# Editing a minibinder against a Bordetella InsH-domain protein

A phenylalanine on the target's first helix lies where a strand, a loop and a helix of the binder converge. The target is a transposase InsH N-terminal domain-containing protein from Bordetella genomosp. 13, possibly one domain of it, and the binder has 63 residues. All structures, and all gains, losses and neutral effects, are computed rather than measured.

Target sequence: MTVEDLQDRFLEIAEIAARQEVWVEGRDGRPAYLMVSHSALQQRIAPMLRTIPADHPLAAVRRHIDAVVDPQLLGDIGQTRDEISVRDADAMLRLVAFRALVLQILYSFRTQRCLAEDVAYNLLFRWFYGDQYLLYVPPCAAEIEATLAELKDEVDVGNLLLGAIAVAERAMSPDAAHFTIHGELVAQWCPPH

Starting binder: MLEIILFNFDDDADTDELNFLDGGGRPRGSVVVPIDPDDSPETRRQKVADAFRAALRAREAAA

Here is the predicted structure of the unmutated complex.
């Protein structure tokens, strides 16, 4: 199967990809694309998802970020309901970077590098970045740090962050202290008026 | 270089999504196609196919 085949018969090939991974060769005969459906991804990660407690406070935080924060991180240009939206790599990196900042604060990681070391072995944190990161390698600490530096200039990350922290605090169980809030980092992103 | 095309066609969602990831799974871009509830299933699928074809051709031309 070639890139030309994919361009000409996308829907037919997507039906195949709903059941199995599809390899697409470039003009040189070497692999260019791997097609994966979301449903096939969900089937592959289902055993790992079952190890994540459904009532874990991070689940509430992730639902809030997915629904409320992500649209704001993508910007107004990408929010037109009636038109095709094209997002670049920087826009998608903003989504992961915000989640990484939330984890750094909720678990008091000193640096994004310290967090990234834990993410390499922690299914809960990889899941919090996004379902695909249970299988694939997430952005590295340097990419996250660069993206967060840009976000301070373009989006009111402080307000978005306070909202996510409030969800985390409301979701905590009296029986388990899941978080130790990094107060200095919160103050850095959310300075007083 | 190998890229991953992660696509999501959820009948319960407002959009169909196509995500381009690098070989390590890092985000490289996406195309989000709104679902018009007045469209037939055939029209919906054709809109996605057209948007994907355009995005794929643009990515191939840039390579």
């Amino acid at each position: 199967m070639t890139v030309e085949d994919l361009q000409d018969r996308f829907l037919e090939i997507a039906e195949i990809a709903a059941r199995q991974e599809v390899w697409v060769e470039g003009r040189d005969g070497r692999p260019a694309y791997l097609m994966v459906s979301h449903s096939a991804l969900q089937q592959r990660i289902a055993p790992m998802l079952r190890t994540i407690p459904a009532d874990h406070p991070l689940a509430a935080v992730r639902r809030h970020i997915d629904a409320v924060v992500d649209p704001q991180l993508l910007g107004d240009i990408g929010q037109t309901r009636d038109e095709i939206s094209v997002r670049d790599a920087d826009a998608m990196l903003r989504l992961v970077a915000f989640r990484a900042l939330v984890l750094q604060i909720l678990y008091s990681f000193r640096t994004q590098r310290c967090l990234a070391e834990d993410v390499a072995y922690n299914l809960l944190f990889r899941w919090f970045y996004g379902d695909q990161y249970l299988l694939y390698v997430p952005p590295c600490a340097a990419e996250i740090e660069a993206t967060l530096a840009e976000l301070k200039d373009e989006v009111d990350v402080g307000n978005l962050l306070l909202g996510a922290i409030a969800v985390a605090e409301r979701a905590m169980s009296p029986d388990a202290a899941h978080f130790t809030i990094h107060g200095e980092l919160v103050a850095q992103w959310c300075p007083p008026h | 270089m190998l890229e991953i095309i992660l696509f999501n066609f959820d009948d319960d969602a407002d959009t169909d999504e196509l995500n381009f990831l690098d070989g390590g799974g890092r985000p490289r871009g996406s195309v989000v196609v709104p679902i018009d509830p007045d469209d037939s299933p055939e029209t919906r699928r054709q809109k996605v196919a057209d948007a994907f074809r355009a995005a794929l051709r643009a990515r191939e031309a840039a390579a």

The binder's first strand pairs with target residues Ala32 to Val36, and its third with Ser85 to Arg87. Its helix rests on the target helix bearing that phenylalanine, Phe10. Each trial edits the parent, the best binder so far.

## Trial 1: Arg26Tyr

Binder loop residue Arg26 lies against target Pro138 and Pro139 and forms a salt bridge with Glu143. Tyrosine is predicted to be tolerated, with no clear gain, and the parent stays. The ring meets target Leu93, Pro139 and Glu143, so added packing may offset the lost charge pair.

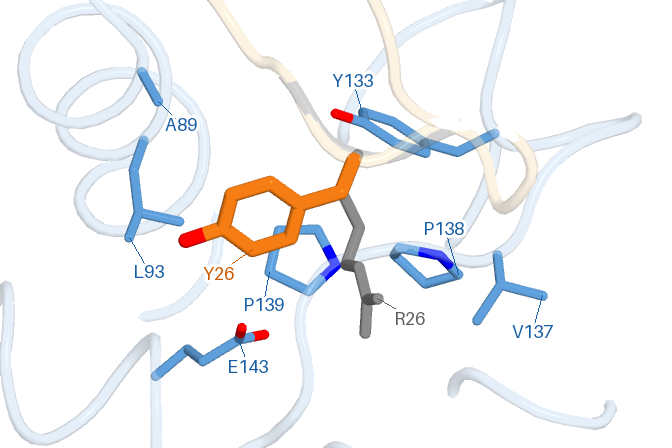
Arg26Tyr near target Leu93, Pro139 and Glu143, with the old side chain gray, the new one orange and target residues blue. Only one of the repeated predictions is pictured each time, with dashes for its possible hydrogen bonds; a bond that most other predictions lack is treated as absent in the text.

## Trial 2: Leu2Phe and Gly24Met

Both positions are in binder loops. Leu2 touches target Trp23, Pro31, Ala32 and Tyr33, while Gly24 forms a backbone hydrogen bond with target Val137. The double variant is predicted to bind far better and becomes the parent.

Phe2 exchanges the Tyr33 contact for Leu34, and Met24 keeps the hydrogen bond while adding side-chain contact with Val137. Both plausibly bury more nonpolar surface, but neither can be credited alone.

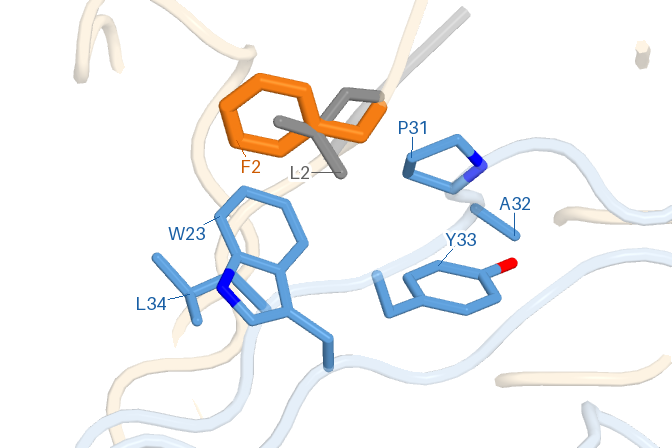
Leu2Phe beside target Trp23, Pro31, Ala32, Tyr33 and Leu34.

## Trial 3: Phe9Leu

Phe9, in the loop after the binder's first strand, rests on target Phe10. Predicted affinity is higher with leucine, and the edit is carried forward. Leu9 still meets Phe10, while binder Val48 loses contact with it. A smaller side chain may fit this crowded spot more easily, though the contacts do not explain the gain.

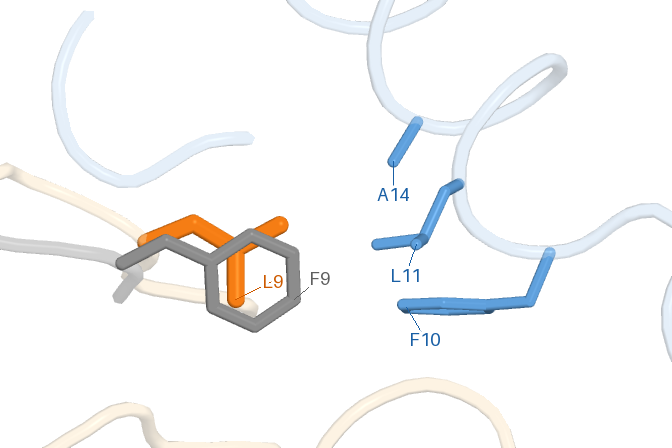
Leu9, from Phe9Leu, near target Phe10, Leu11 and Ala14.

## Trial 4: Asn8Ser

Asn8 ends the binder's first strand and lies against target His38. Serine is predicted to destabilize the complex, so asparagine stays. Ser8 only grazes His38, suggesting that it is too short to cover the histidine.

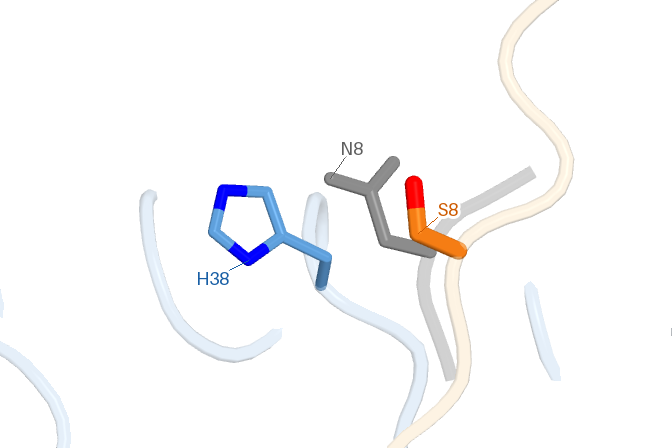
Asn8Ser next to target His38.

## Trial 5: Arg57Ser

Arg57, on the binder's helix, makes only marginal contact with target Gln7. The serine variant is predicted to bind about as well as the parent and is not adopted. Ser57 hydrogen-bonds to Gln7, but such a bond at the interface's edge may do little more than replace one with water.

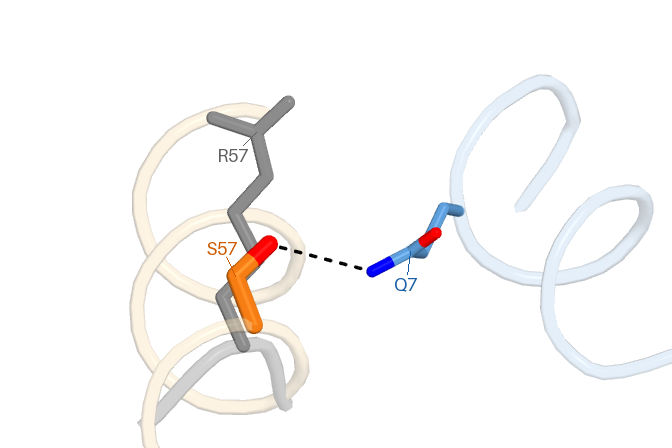
Arg57Ser next to target Gln7.

## Trial 6: Gly29His

Gly29, in the binder's third strand, only brushes target Arg87, Asp88, Ala89 and Met92. Histidine leaves predicted affinity essentially unchanged, and the parent stands. His29 is in similarly faint contact with Arg87, Asp88 and Ala89, apparently finding room but no firm partner.

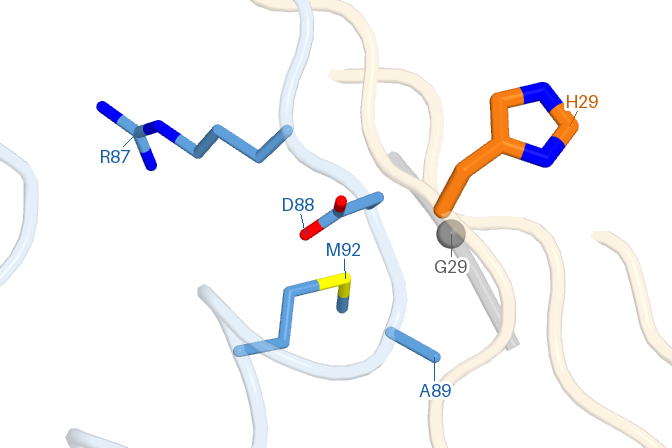
Gly29His near target Arg87, Asp88, Ala89 and Met92.

## Trial 7: Ile4Leu

In the binder's first strand, Ile4 sits against target Val36 and Tyr136. Leucine is predicted to be damaging and is discarded. Leu4 keeps Tyr136 but trades Val36 for Leu34, and binder Leu21 loses its contact with Tyr136. Isoleucine's β-branched shape, which suits strands, probably fits this cluster better.

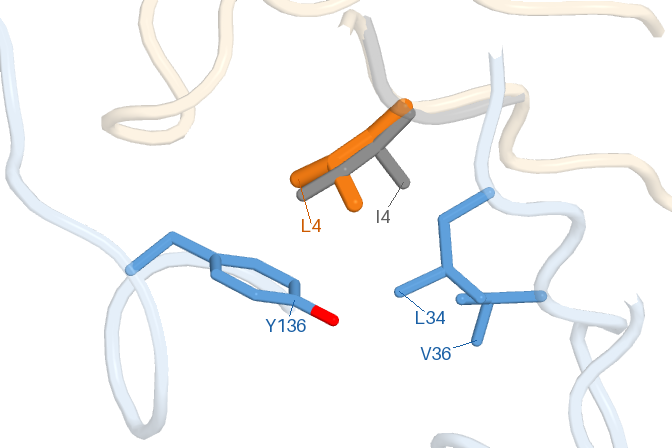
Ile4Leu among target Leu34, Val36 and Tyr136.

## Trial 8: Pro27Lys

Pro27, in the loop before the binder's third strand, touches target Met92. With lysine the binder is predicted to bind worse, so proline is retained. Lys27 still reaches Met92. The cost may instead come from loosening a loop that proline holds in shape.

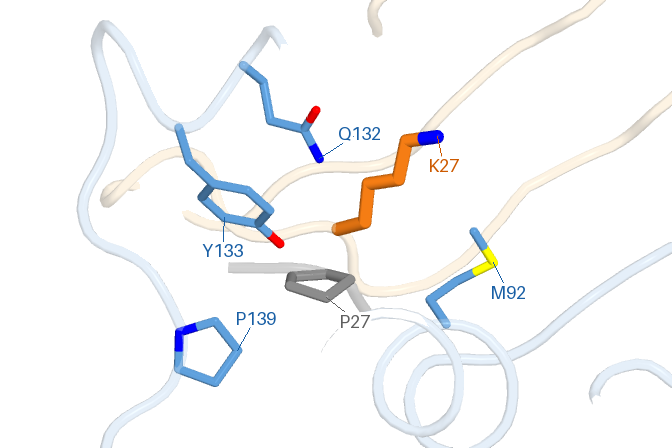
Pro27Lys near target Met92, Gln132, Tyr133 and Pro139.

## Trial 9: Ile4Trp

This edit again replaces the binder isoleucine that contacts target Val36 and Tyr136. Predicted affinity is far lower, and Ile4 stays. Trp4 touches target Leu34, Val36 and Tyr136, yet binder Leu21 separates from Tyr136, as it does with Leu4. Both replacements seem to disturb the neighboring packing, the bulky indole at greater cost.

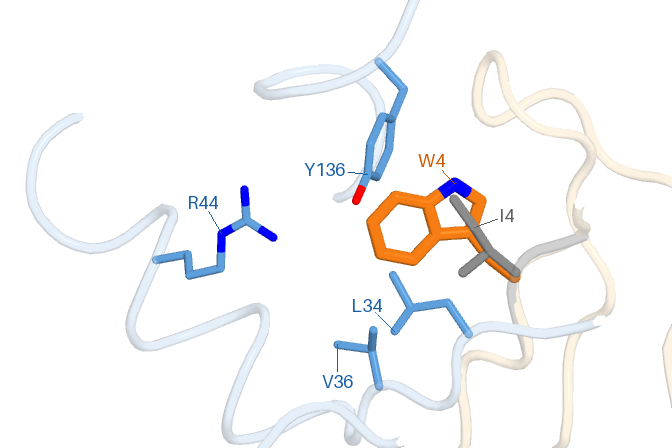
Ile4Trp among target Leu34, Val36, Arg44 and Tyr136.

## Trial 10: Phe7Leu

Phe7, in the binder's first strand, contacts target Ala14, Ala17, Met35, Val36 and Ser37, and forms backbone hydrogen bonds with Val36 and His38. Leucine is predicted to destabilize the complex and is not kept.

Leu7 preserves those bonds and touches target Phe10, Ala14 and Met35, but no longer packs against Ala17, Val36 or Ser37. It probably underfills the space between the target's helix and strand.

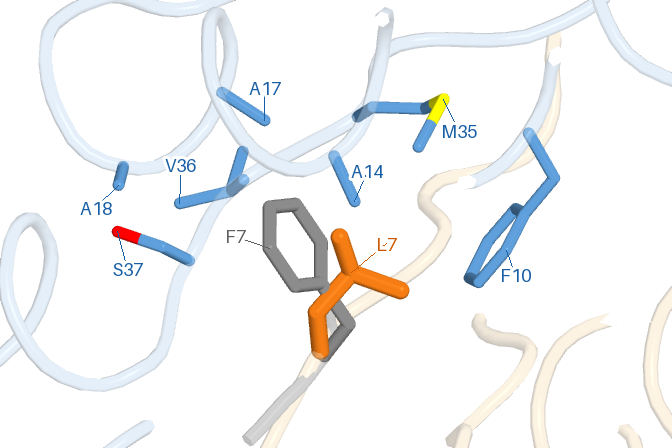
Phe7Leu near target Phe10, Ala14, Ala17, Met35, Val36 and Ser37.

## Trial 11: Glu60Arg

Near the end of the binder's helix, Glu60 touches target Val3 and Tyr33 and hydrogen-bonds to the tyrosine. The charge reversal is predicted to be tolerated, and the parent is unchanged. Arg60 retains only the Val3 contact, suggesting that neither the negative charge nor the hydrogen bond is essential.

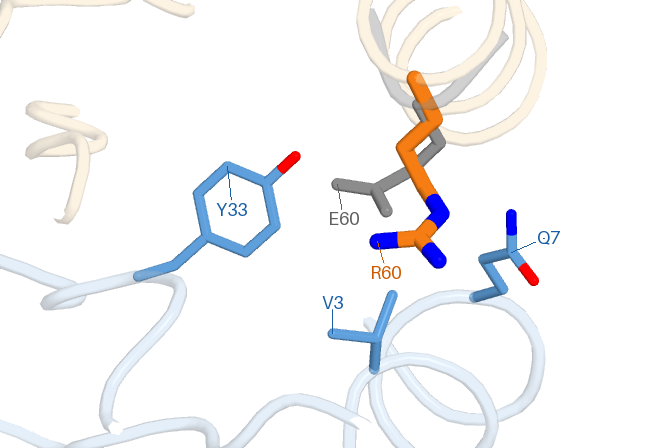
Glu60Arg near target Val3, Gln7 and Tyr33.

## Trial 12: Ile35Arg

Ile35, in the loop after the binder's third strand, has no persistent contact with the target. Arginine is predicted to be advantageous and joins the parent.

Arg35 also stays clear of the target, although binder Phe7 now meets target Phe10, and binder Arg57 meets target Gln7. Any benefit is presumably indirect, perhaps through the loop's shape, and the contacts leave it unexplained.

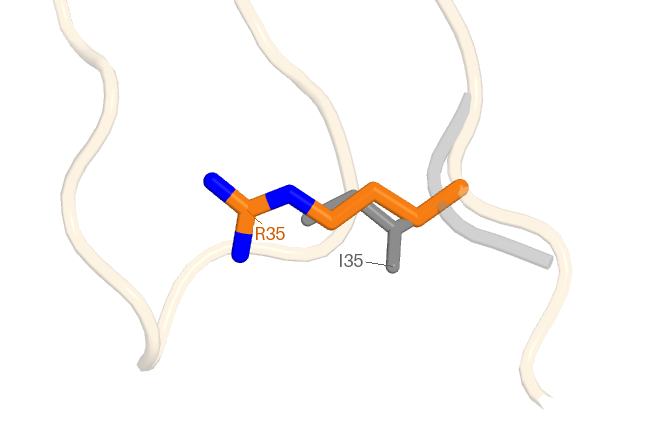
Ile35Arg, with no target residue close enough to be drawn.

## Trial 13: Gly29Met

In the current parent, binder Gly29 lightly touches target Arg87, Asp88 and Ala89. The methionine variant is predicted to bind better and becomes the new parent.

Met29 settles on target Val86, as does binder Val31, and binder Gly25 gains a backbone hydrogen bond to target Gln132. A flexible, nonpolar side chain can apparently use a hydrophobic patch that the more polar, rigid histidine does not engage.

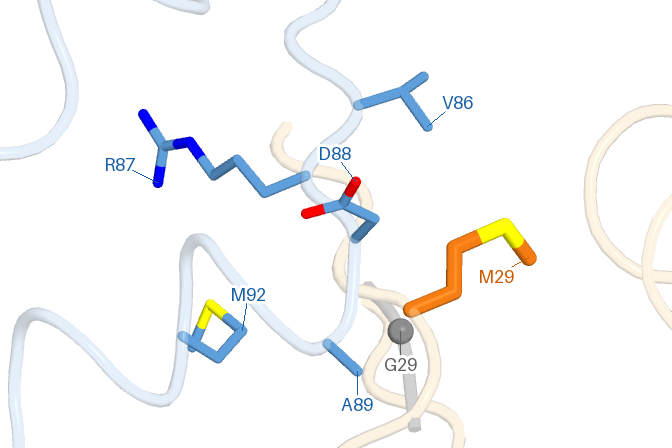
Gly29Met beside target Val86, Arg87, Asp88, Ala89 and Met92.

## Trial 14: Phe7Leu and Glu60Pro

Binder Phe7 now contacts target Phe10 as well as Ala14, Ala17 and Met35 to Ser37. Binder Glu60 touches target Val3 and hydrogen-bonds to Tyr33. Together the edits are predicted to be severely damaging, and neither is kept.

Leu7 again loses its packing on Ala17, Val36 and Ser37, while Pro60 has no lasting target contact. Proline may distort the helix end and compound the loss seen with Phe7Leu alone, but it is not tested separately and the parents differ.

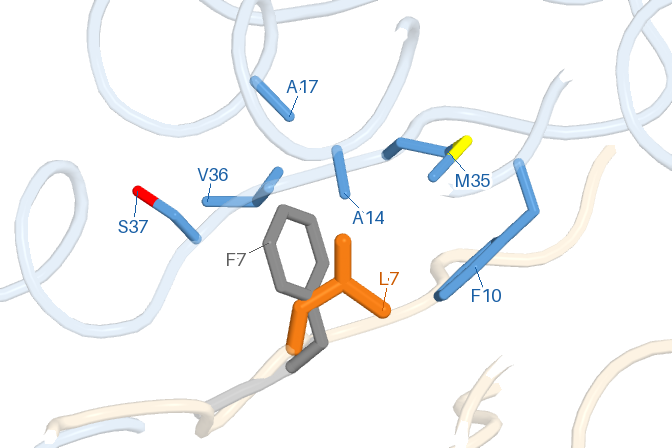
Phe7Leu, one of the paired edits, near target Phe10, Ala14, Ala17 and Met35.

## Trial 15: Phe52Leu

From the binder's helix, Phe52 presses on target Leu6 and Phe10. Predicted affinity is lower with leucine, so phenylalanine remains. Leu52 reaches the same partners, but binder Leu18 loses target Phe10, and the more distant contacts of binder Gly25 and Val31 disappear. The smaller side chain may let the binder shift on the target.

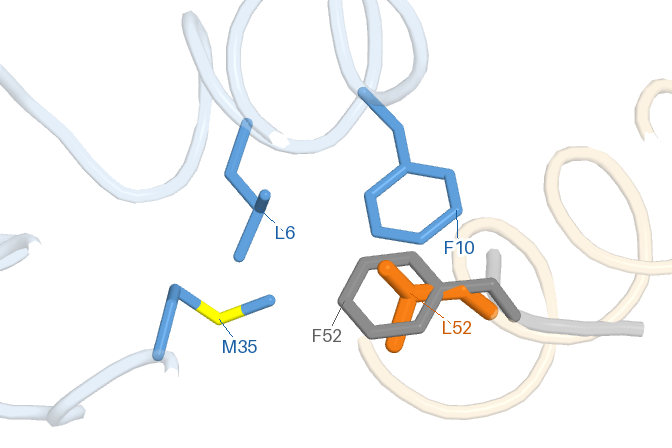
Phe52Leu near target Leu6, Phe10 and Met35.

## Trial 16: Arg45Lys

Arg45, early in the binder's helix, lies against target Leu11. Lysine is predicted to be neutral and is not adopted. Lys45 keeps the contact, probably because either side chain offers a hydrocarbon stem to the leucine.

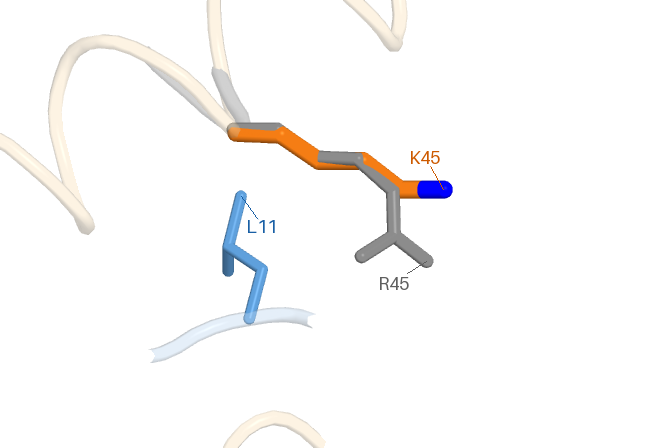
Arg45Lys next to target Leu11.

## The final design

The best design comes from trial 13 and carries Leu2Phe, Phe9Leu, Gly24Met, Gly29Met and Ile35Arg. It is predicted to bind far better than the starting binder, and its interface is modelled with confidence.

Final binder: MFEIILFNLDDDADTDELNFLDGMGRPRMSVVVPRDPDDSPETRRQKVADAFRAALRAREAAA

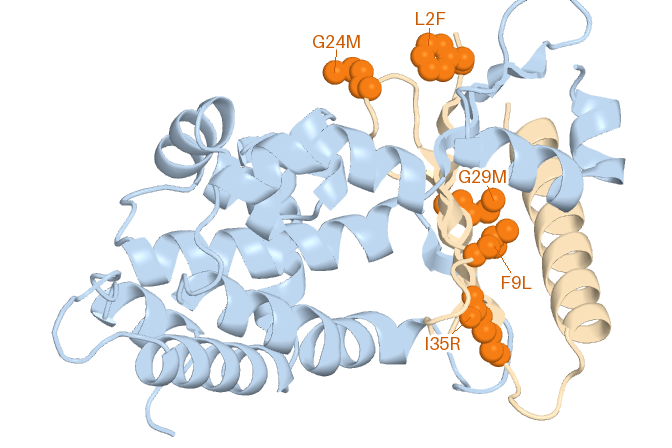
The final complex, with the target pale blue, the binder pale orange and side chains that differ from the start as orange spheres.

## What this target wants from a binder

The predictions favor backbone pairing with both target strands, supported by closely fitted nonpolar side chains. On the binder's first strand, they favor isoleucine at position 4 against target Val36 and Tyr136, phenylalanine at 7 between the target's helix and strand, and asparagine over serine at 8 against His38. Around target Phe10, they prefer phenylalanine at binder position 52 but leucine at 9, so aromatic bulk is not uniformly helpful.

Elsewhere on the binder, they favor proline at 27 beside target Met92 and methionine at 29 against target Val86. Phe2 and Met24 are supported only as a pair, and Arg35 helps without direct contact. Positions 26, 45, 57 and 60 each accept a substitution with little predicted effect.

The predictions argue against reshaping or enlarging Ile4, shrinking Phe7, Asn8 or Phe52, replacing Pro27 with lysine, and combining Leu7 with proline at 60.